Nanobody substitutions against a plasmid stabilization protein

A helical phenylalanine, set among nonpolar side chains and bordered by acidic ones, marked the site addressed by a nanobody on the plasmid stabilization system protein from Cytophagales. All structures and changes in binding described here came from computation, not experiment.

Target sequence: MQYHFEVKEEAADEISDAFTWYEGQKEGLGVEFVNLLEGYFNRITENPLLYPIGSGEERVAVLKRFPYKVVYGIEKETIVVYAVFHTSRNPEDLER

Starting nanobody: EVQLVESGGGLVQAGGSLRLSCVASGIISSRSFRAWYRQPPGNERDWVATINYKGVVYADSVKGRFTVSRDNAKNTLYLQMNSLEPEDTATYYCWDFHKLIWGQGTLVTVSS

The two are predicted to dock like this:
């Protein structure tokens, strides 16, 4: 089954914020981040069950090289990225 | 189903200008992370510029010469290329990160 892919608006904003911050630190660093992130998205599209379940039905991919993680799920025939956020933010603080 | 179609490429002399268009056939968020990339003949795809809700960021090699703009009413992303150099010769692609899709590309050839 081929999955459609979608990034929620909030996650897209998070990606935009990270890109802008990294580009402000060093030219090309934000591009490296997005290119690496695209690689994770492509692998998720090829095998949505690749990364472990974090909470409920949501799965979590932890990025190498960058302190970010991707929270995604599968809604029928669509892979939905719910969040892309900085791991230095305490996961317990985000769980409520 | 959303598709991206680039147009506006062609042959131009060094110092000239071209405007590329990228039309989306379906709904694309006005806040979507979108980019222009280019692939020079025989080389890897290089980043050119990014547009997101915070604005536009350019690669140093094109800064001051290229301008990205967006017309949300027409579902179109533009790349205005001025002061073109032979090194700008490439197939130019638009990309939408929100939907994880690429256009088919449009060839720009800059002759000396």
């Amino acid at each position: 089954m081929q999955y459609h892919f979608e990034v929620k608006e909030e996650a897209a904003d998070e990606i935009s914020d990270a890109f802008t911050w990294y580009e402000g630190q060093k030219e090309g660093l934000g591009v490296e981040f997005v290119n690496l992130l695209e690689g994770y998205f492509n692998r998720i599209t090829e095998n949505p069950l690749l990364y472990p379940i974090g909470s409920g039905e949501e799965r979590v991919a932890v990025l190498k090289r960058f302190p970010y993680k991707v929270v995604y799920g599968i809604e029928k025939e669509t892979i939905v990225v719910y969040a892309v956020f900085h791991t230095s933010r305490n996961p317990e603080d985000l769980e409520r | 189903e959303v598709q991206l179609v680039e147009s506006g490429g062609g042959l131009v002399q060094a110092g000239g200008s071209l405007r590329l268009s990228c039309v989306a056939s379906g709904i694309i968020s006005s806040r979507s992370f979108r980019a222009w990339y280019r692939q020079p003949p025989g080389n890897e795809r290089d980043w050119v510029a990014t547009i997101n809700y915070k604005g536009v960021v350019y690669a140093d090699s094109v800064k001051g010469r290229f301008t990205v703009s967006r017309d949300n009413a027409k579902n179109t992303l533009y790349l205005q290329m001025n002061s073109l150099e032979p090194e700008d010769t490439a197939t130019y692609y638009c990309w939408d990160f929100h939907k994880l899709i690429w256009g088919q590309g449009t060839l720009v050839t800059v002759s000396s």

Residues were numbered sequentially along each chain, without an antibody scheme. That phenylalanine, target F19, lay against binder F33 in CDR1 and T50 and V57 in CDR2. Both loops also met target acids, while CDR3 reached the target strand bearing F5 and V7 and the helix bearing V34 and F41. Each mutant was compared with the parent sequence, meaning the best design so far, and only improvements were carried forward.

The first mutant, N52S in CDR2 with F97Y in CDR3, ranked lower. Binder F97 had packed against target I15, V34, L37, E38 and F41, but tyrosine kept only V34, and the shortened residue 52 merely grazed target S16. A hydroxyl may have suited this largely nonpolar patch poorly, although either substitution could have been responsible.

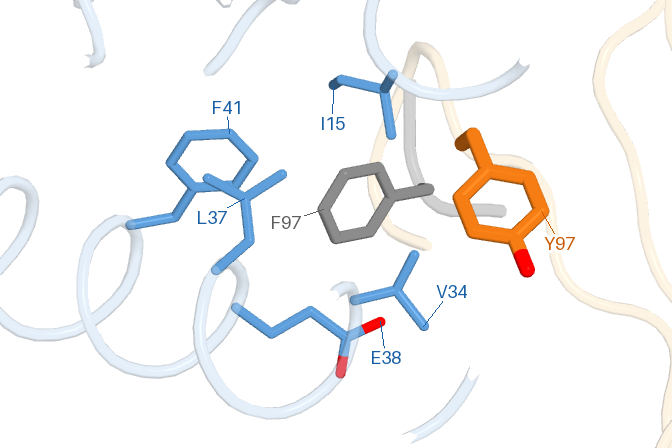
F97Y beside target I15, V34, L37, E38 and F41, with the old side chain gray, the new one orange and target residues blue. These views use one predicted model apiece and draw its polar contacts as dashes; only those that persist from model to model count as bonds in the text.

With L100V in CDR3, predicted affinity decreased sharply. Leucine had rested on target F5 and F41, whereas the mutant could not be placed reliably. Valine was perhaps too short to span these rings.

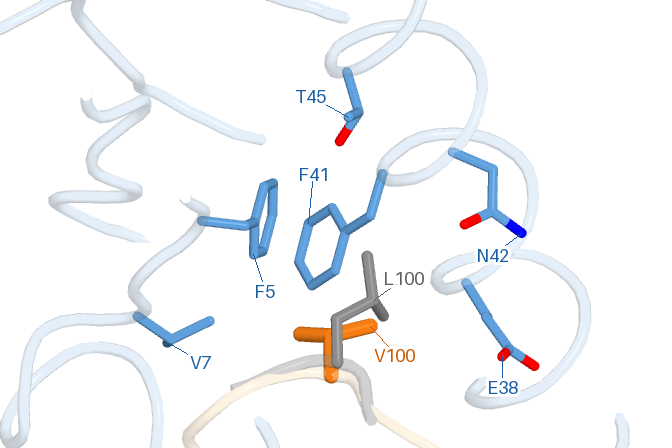
L100V laid onto the earlier pose, near target F5, V7 and F41.

R31L in CDR1 was predicted to be strongly deleterious. It removed the arginine that paired with target D13, but without a dependable model of the complex, the loss could not be assigned to that salt bridge.

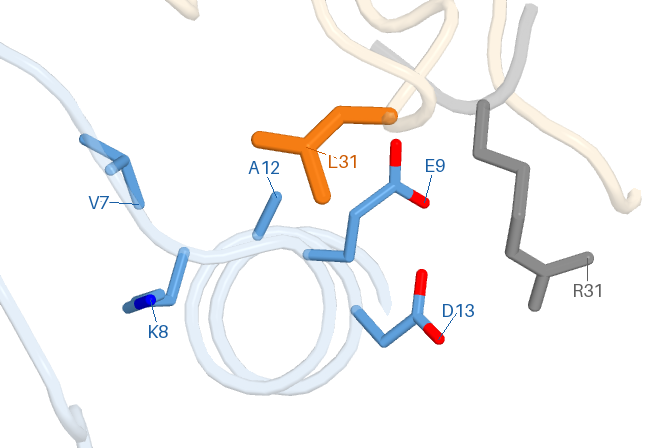
R31L laid onto the earlier pose, near target E9, A12 and D13.

The CDR3 pair F97P and L100I ranked far lower. Isoleucine still met target F5 and F41, but proline reached only A12 and I15. The nanobody shifted, losing the links from its S29, R31 and N52 to target E9, D13 and S16. Proline may have distorted the loop, though its effect was not isolated.

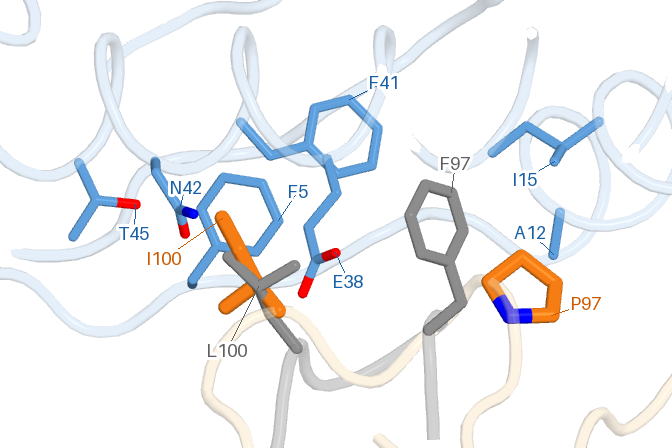
F97P and L100I with target F5, A12, I15 and F41.

F97L made the modelled interaction stronger and entered the parent sequence. Leucine retained target I15 and F41 while giving up V34, L37 and E38. Reduced contact did not itself explain the gain; a smaller, flexible hydrophobic side chain possibly fitted between the helices with less strain.

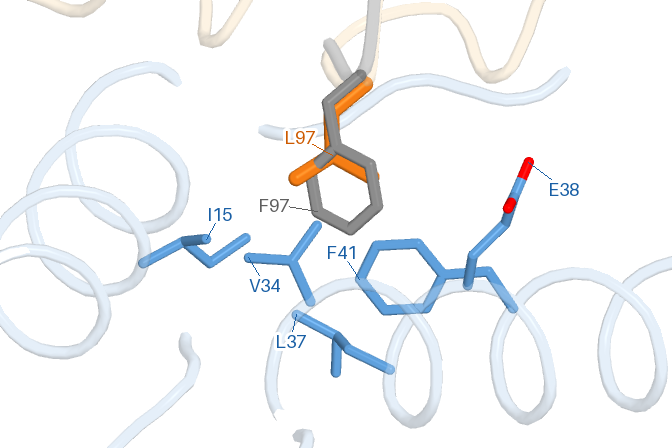
F97L among target I15, V34, L37, E38 and F41.

Y53R in CDR2 was predicted to be neutral and was not retained. Tyrosine had lain along target D13, S16 and D17, hydrogen bonding to D17. Arginine formed salt bridges with both aspartates but packed only against D13, so charge pairing apparently offset the lost contacts.

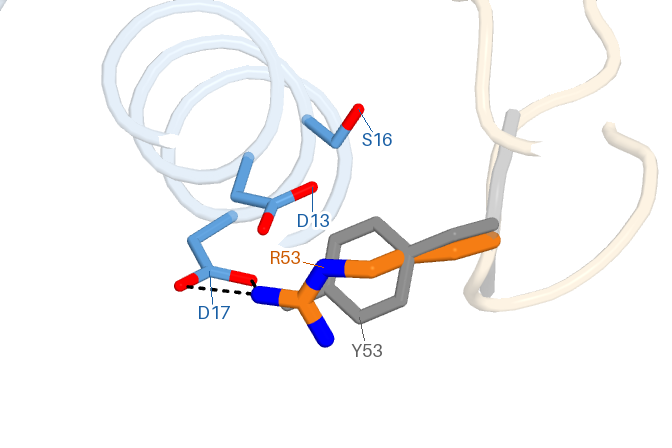
Y53R beside target D13, S16 and D17.

S29D in CDR1 left the ranking essentially unchanged. Serine had hydrogen bonded to target E9, whereas aspartate, sharing that residue's negative charge, made no lasting contact. A new salt bridge from binder R31 to E9 may have compensated.

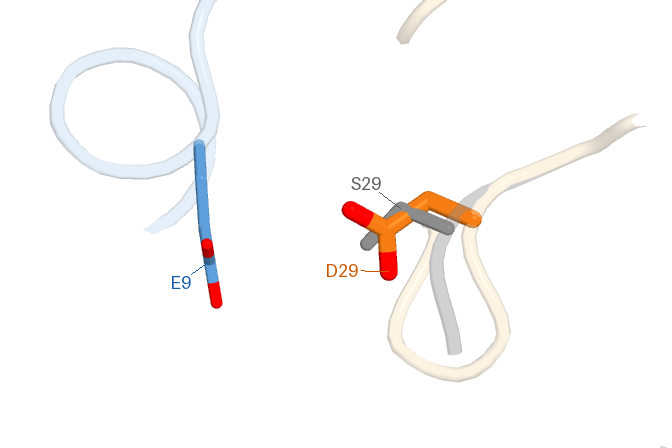
S29D near target E9.

Combining S29A and F33G in CDR1 made the modelled interaction much weaker. Alanine lost the hydrogen bond to target E9, and glycine gave up the ring that had covered target S16, F19 and V34. The bond from binder Y37 to target N35 also disappeared. A cavity left by the ring was a plausible cause, but the substitutions were not separated.

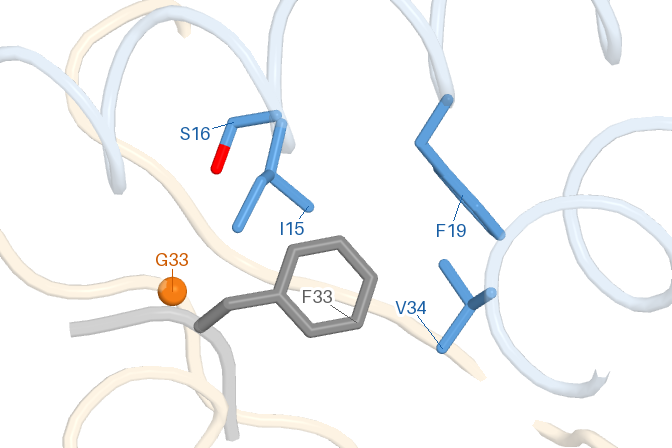
F33G with target I15, S16, F19 and V34.

R31Y ranked higher and joined F97L in the parent sequence. Tyrosine surrendered the salt bridge to target D13 and only brushed E9, while binder L97 and H98 gained contact with target A12. The benefit may therefore have been indirect. Position 31 evidently needed no positive charge, although the contacts did not reveal why leucine had fared so differently.

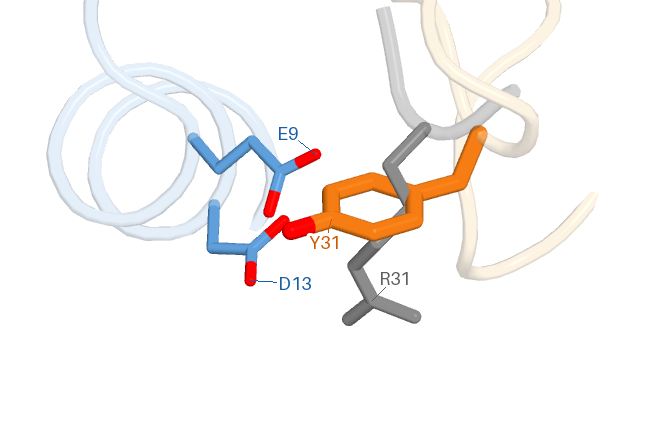
R31Y near target E9 and D13.

Predicted affinity held steady with K54R in CDR2. Arginine preserved lysine's salt bridge to target D17 and its contact with T20, suggesting that either cation served. Lysine stayed.

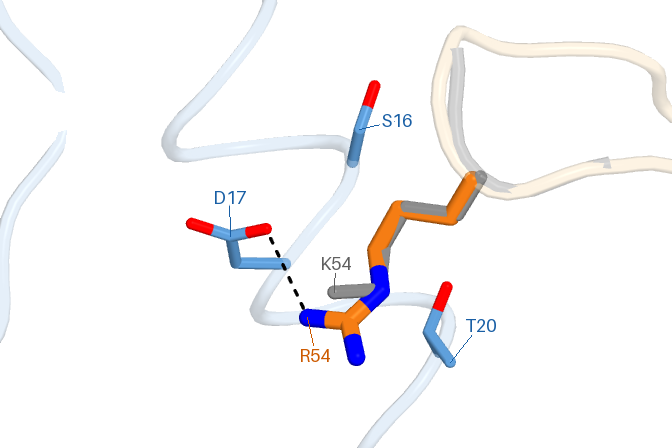
K54R beside target S16, D17 and T20.

G55S in CDR2 was far inferior by the score. Glycine had made no persistent contact, and serine scarcely reached target F19, yet binder Y53 lost its packing with target D13 and its hydrogen bond to D17. The loop may have depended on a backbone conformation that glycine adopts most easily.

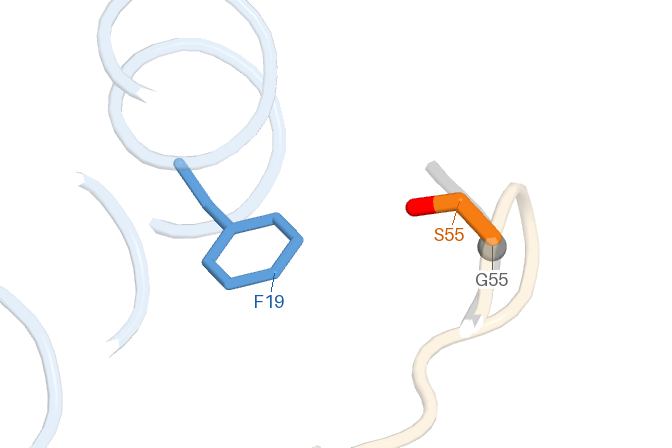
G55S near target F19, with the old binder laid onto the new pose.

Together, Y53R and K54R decreased predicted affinity, although each had been neutral alone, Y53R in an earlier background. The arginines paired with target D13 and D17 respectively, but their positions lost packing with S16 and T20. Binder H98 also lost a hydrogen bond to the backbone of target V7. Salt bridges seemingly could not repay these losses.

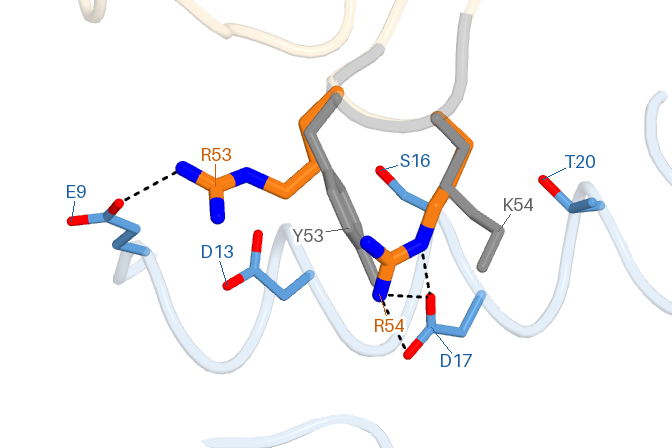
Y53R and K54R with target D13, S16, D17 and T20.

The mutant carrying Y31F and Y53S ranked level with the parent sequence and was set aside. Phenylalanine had no stable target contact, and serine replaced the broad packing of binder Y53 with a hydrogen bond to target D13. Unless opposing effects cancelled, neither the hydroxyl at 31 nor the ring at 53 was essential.

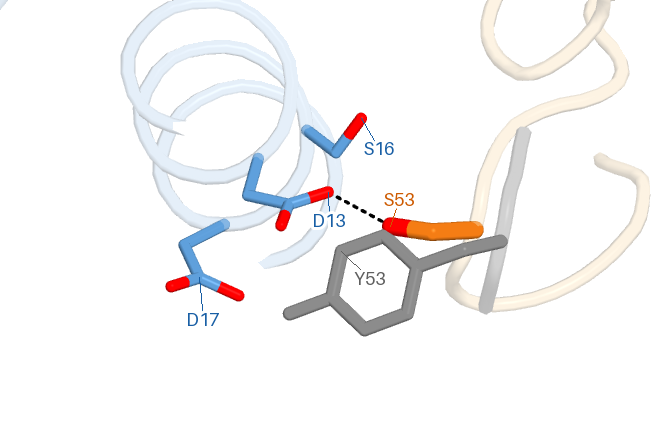
Y53S beside target D13, S16 and D17.

T50R in CDR2 caused a large decrease in predicted affinity. Threonine had sat against target F19, and no credible binding arrangement emerged with arginine. A long, charged side chain probably could not be accommodated beside that ring.

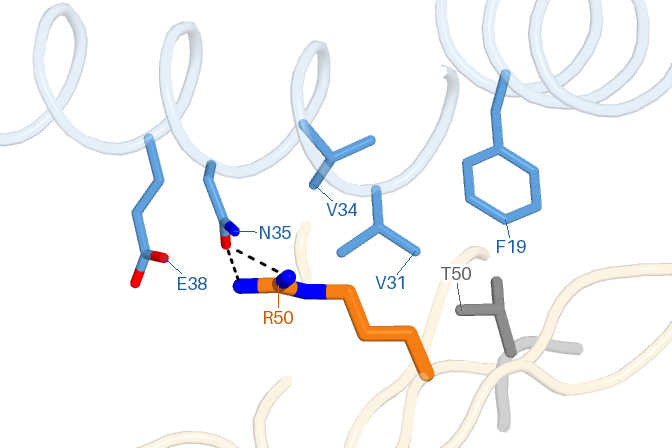
T50R with target F19, V31, V34 and E38.

The modelled interaction became weaker with W95H in CDR3. Histidine kept tryptophan's hydrogen bond and packing with target E38 but no longer reached V34, and binder L97 and H98 also lost contacts. The larger ring thus appeared to supply useful nonpolar surface.

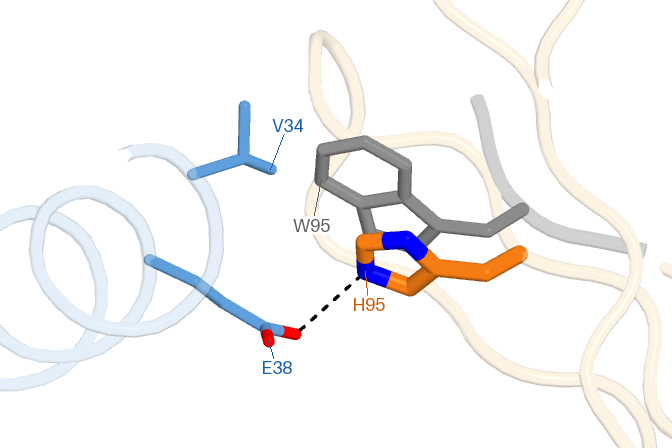
W95H beside target V34 and E38.

K99R in CDR3 was predicted to be neutral, so lysine remained. Both side chains only skimmed target F5 and E6, consistent with a peripheral position.

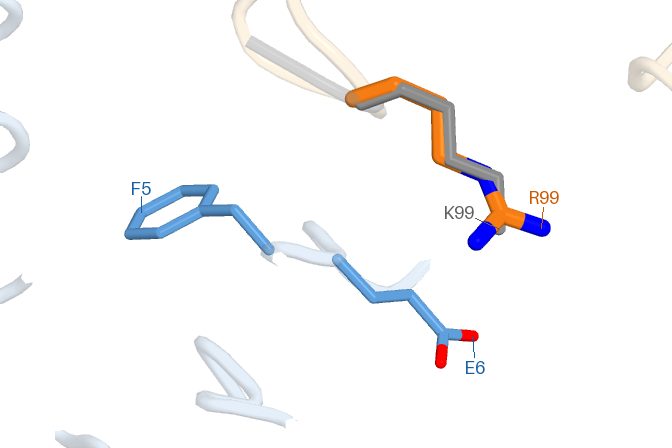
K99R near target F5 and E6.

L97V ranked much lower. In the parent sequence, leucine now contacted target V7, A12, I15 and F41; with valine, the nanobody's placement became uncertain. A shorter side chain, branched close to the backbone, presumably could not fill the same space.

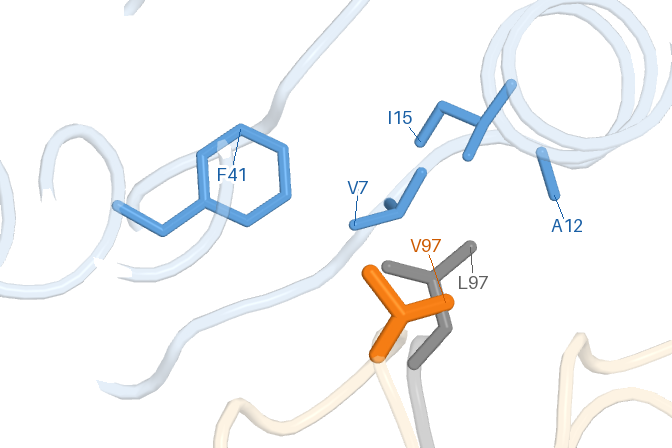
L97V with target V7, A12, I15 and F41.

Y53R combined with H98F in CDR3 increased predicted affinity, and both were kept. Binder H98 had hydrogen bonded to the backbone of target V7 and touched A12; phenylalanine instead packed against V7, A12 and I15. Binder R53 left target S16 and D17 to form salt bridges with E9 and D13. The earlier Y53R results hinted that the new nonpolar packing mattered, but H98F was never tested alone and arginine had changed partners, so credit belonged to the pair.

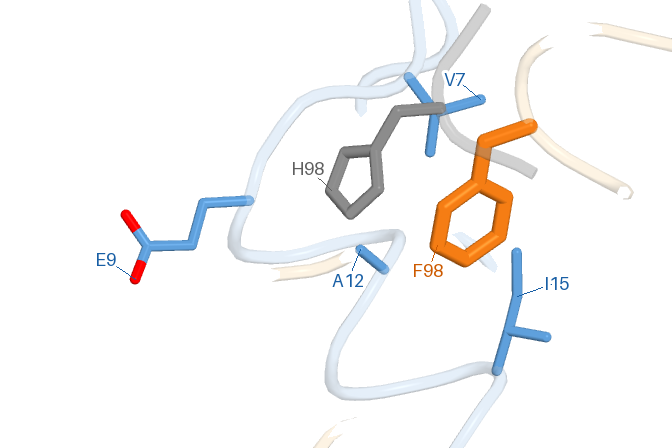
H98F among target V7, E9, A12 and I15.

This mutant was the best design overall. Carrying R31Y, Y53R, F97L and H98F, it ranked far higher than the starting nanobody and had a confidently predicted interface.

Final nanobody: EVQLVESGGGLVQAGGSLRLSCVASGIISSYSFRAWYRQPPGNERDWVATINRKGVVYADSVKGRFTVSRDNAKNTLYLQMNSLEPEDTATYYCWDLFKLIWGQGTLVTVSS

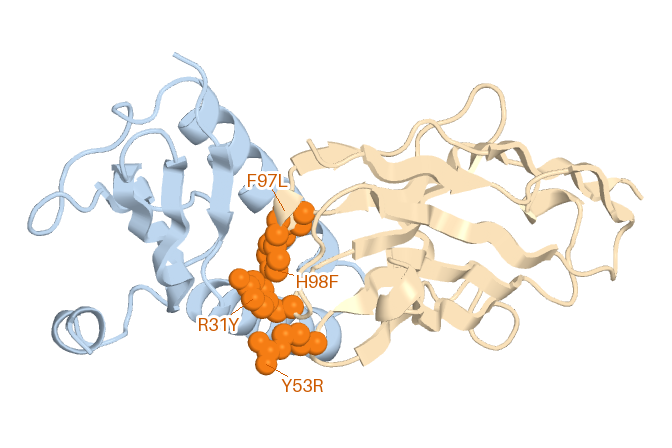
The final complex, with the target pale blue, the binder pale orange and side chains differing from the start as orange spheres.

For this target, the predictions favored closely fitted nonpolar side chains at the center of the interface. In the binder's CDR3, these were tryptophan at 95 against target V34 and E38, leucines at 97 and 100 around target F41, and phenylalanine at 98, introduced with R53, against target V7, A12 and I15. Target F19 was best covered by an aromatic residue at binder position 33 and a compact one at 50, with glycine retained at 55.

Along the acidic border, the predictions favored an aromatic residue at binder position 31, accepted either lysine or arginine at 54 opposite target D17, and tolerated variation at 29, 53 and 99. They argued against valine at 97 or 100, histidine at 95, leucine at 31, serine at 55 and arginine at 50, and gave no assurance that an extra salt bridge would help where it cost packing.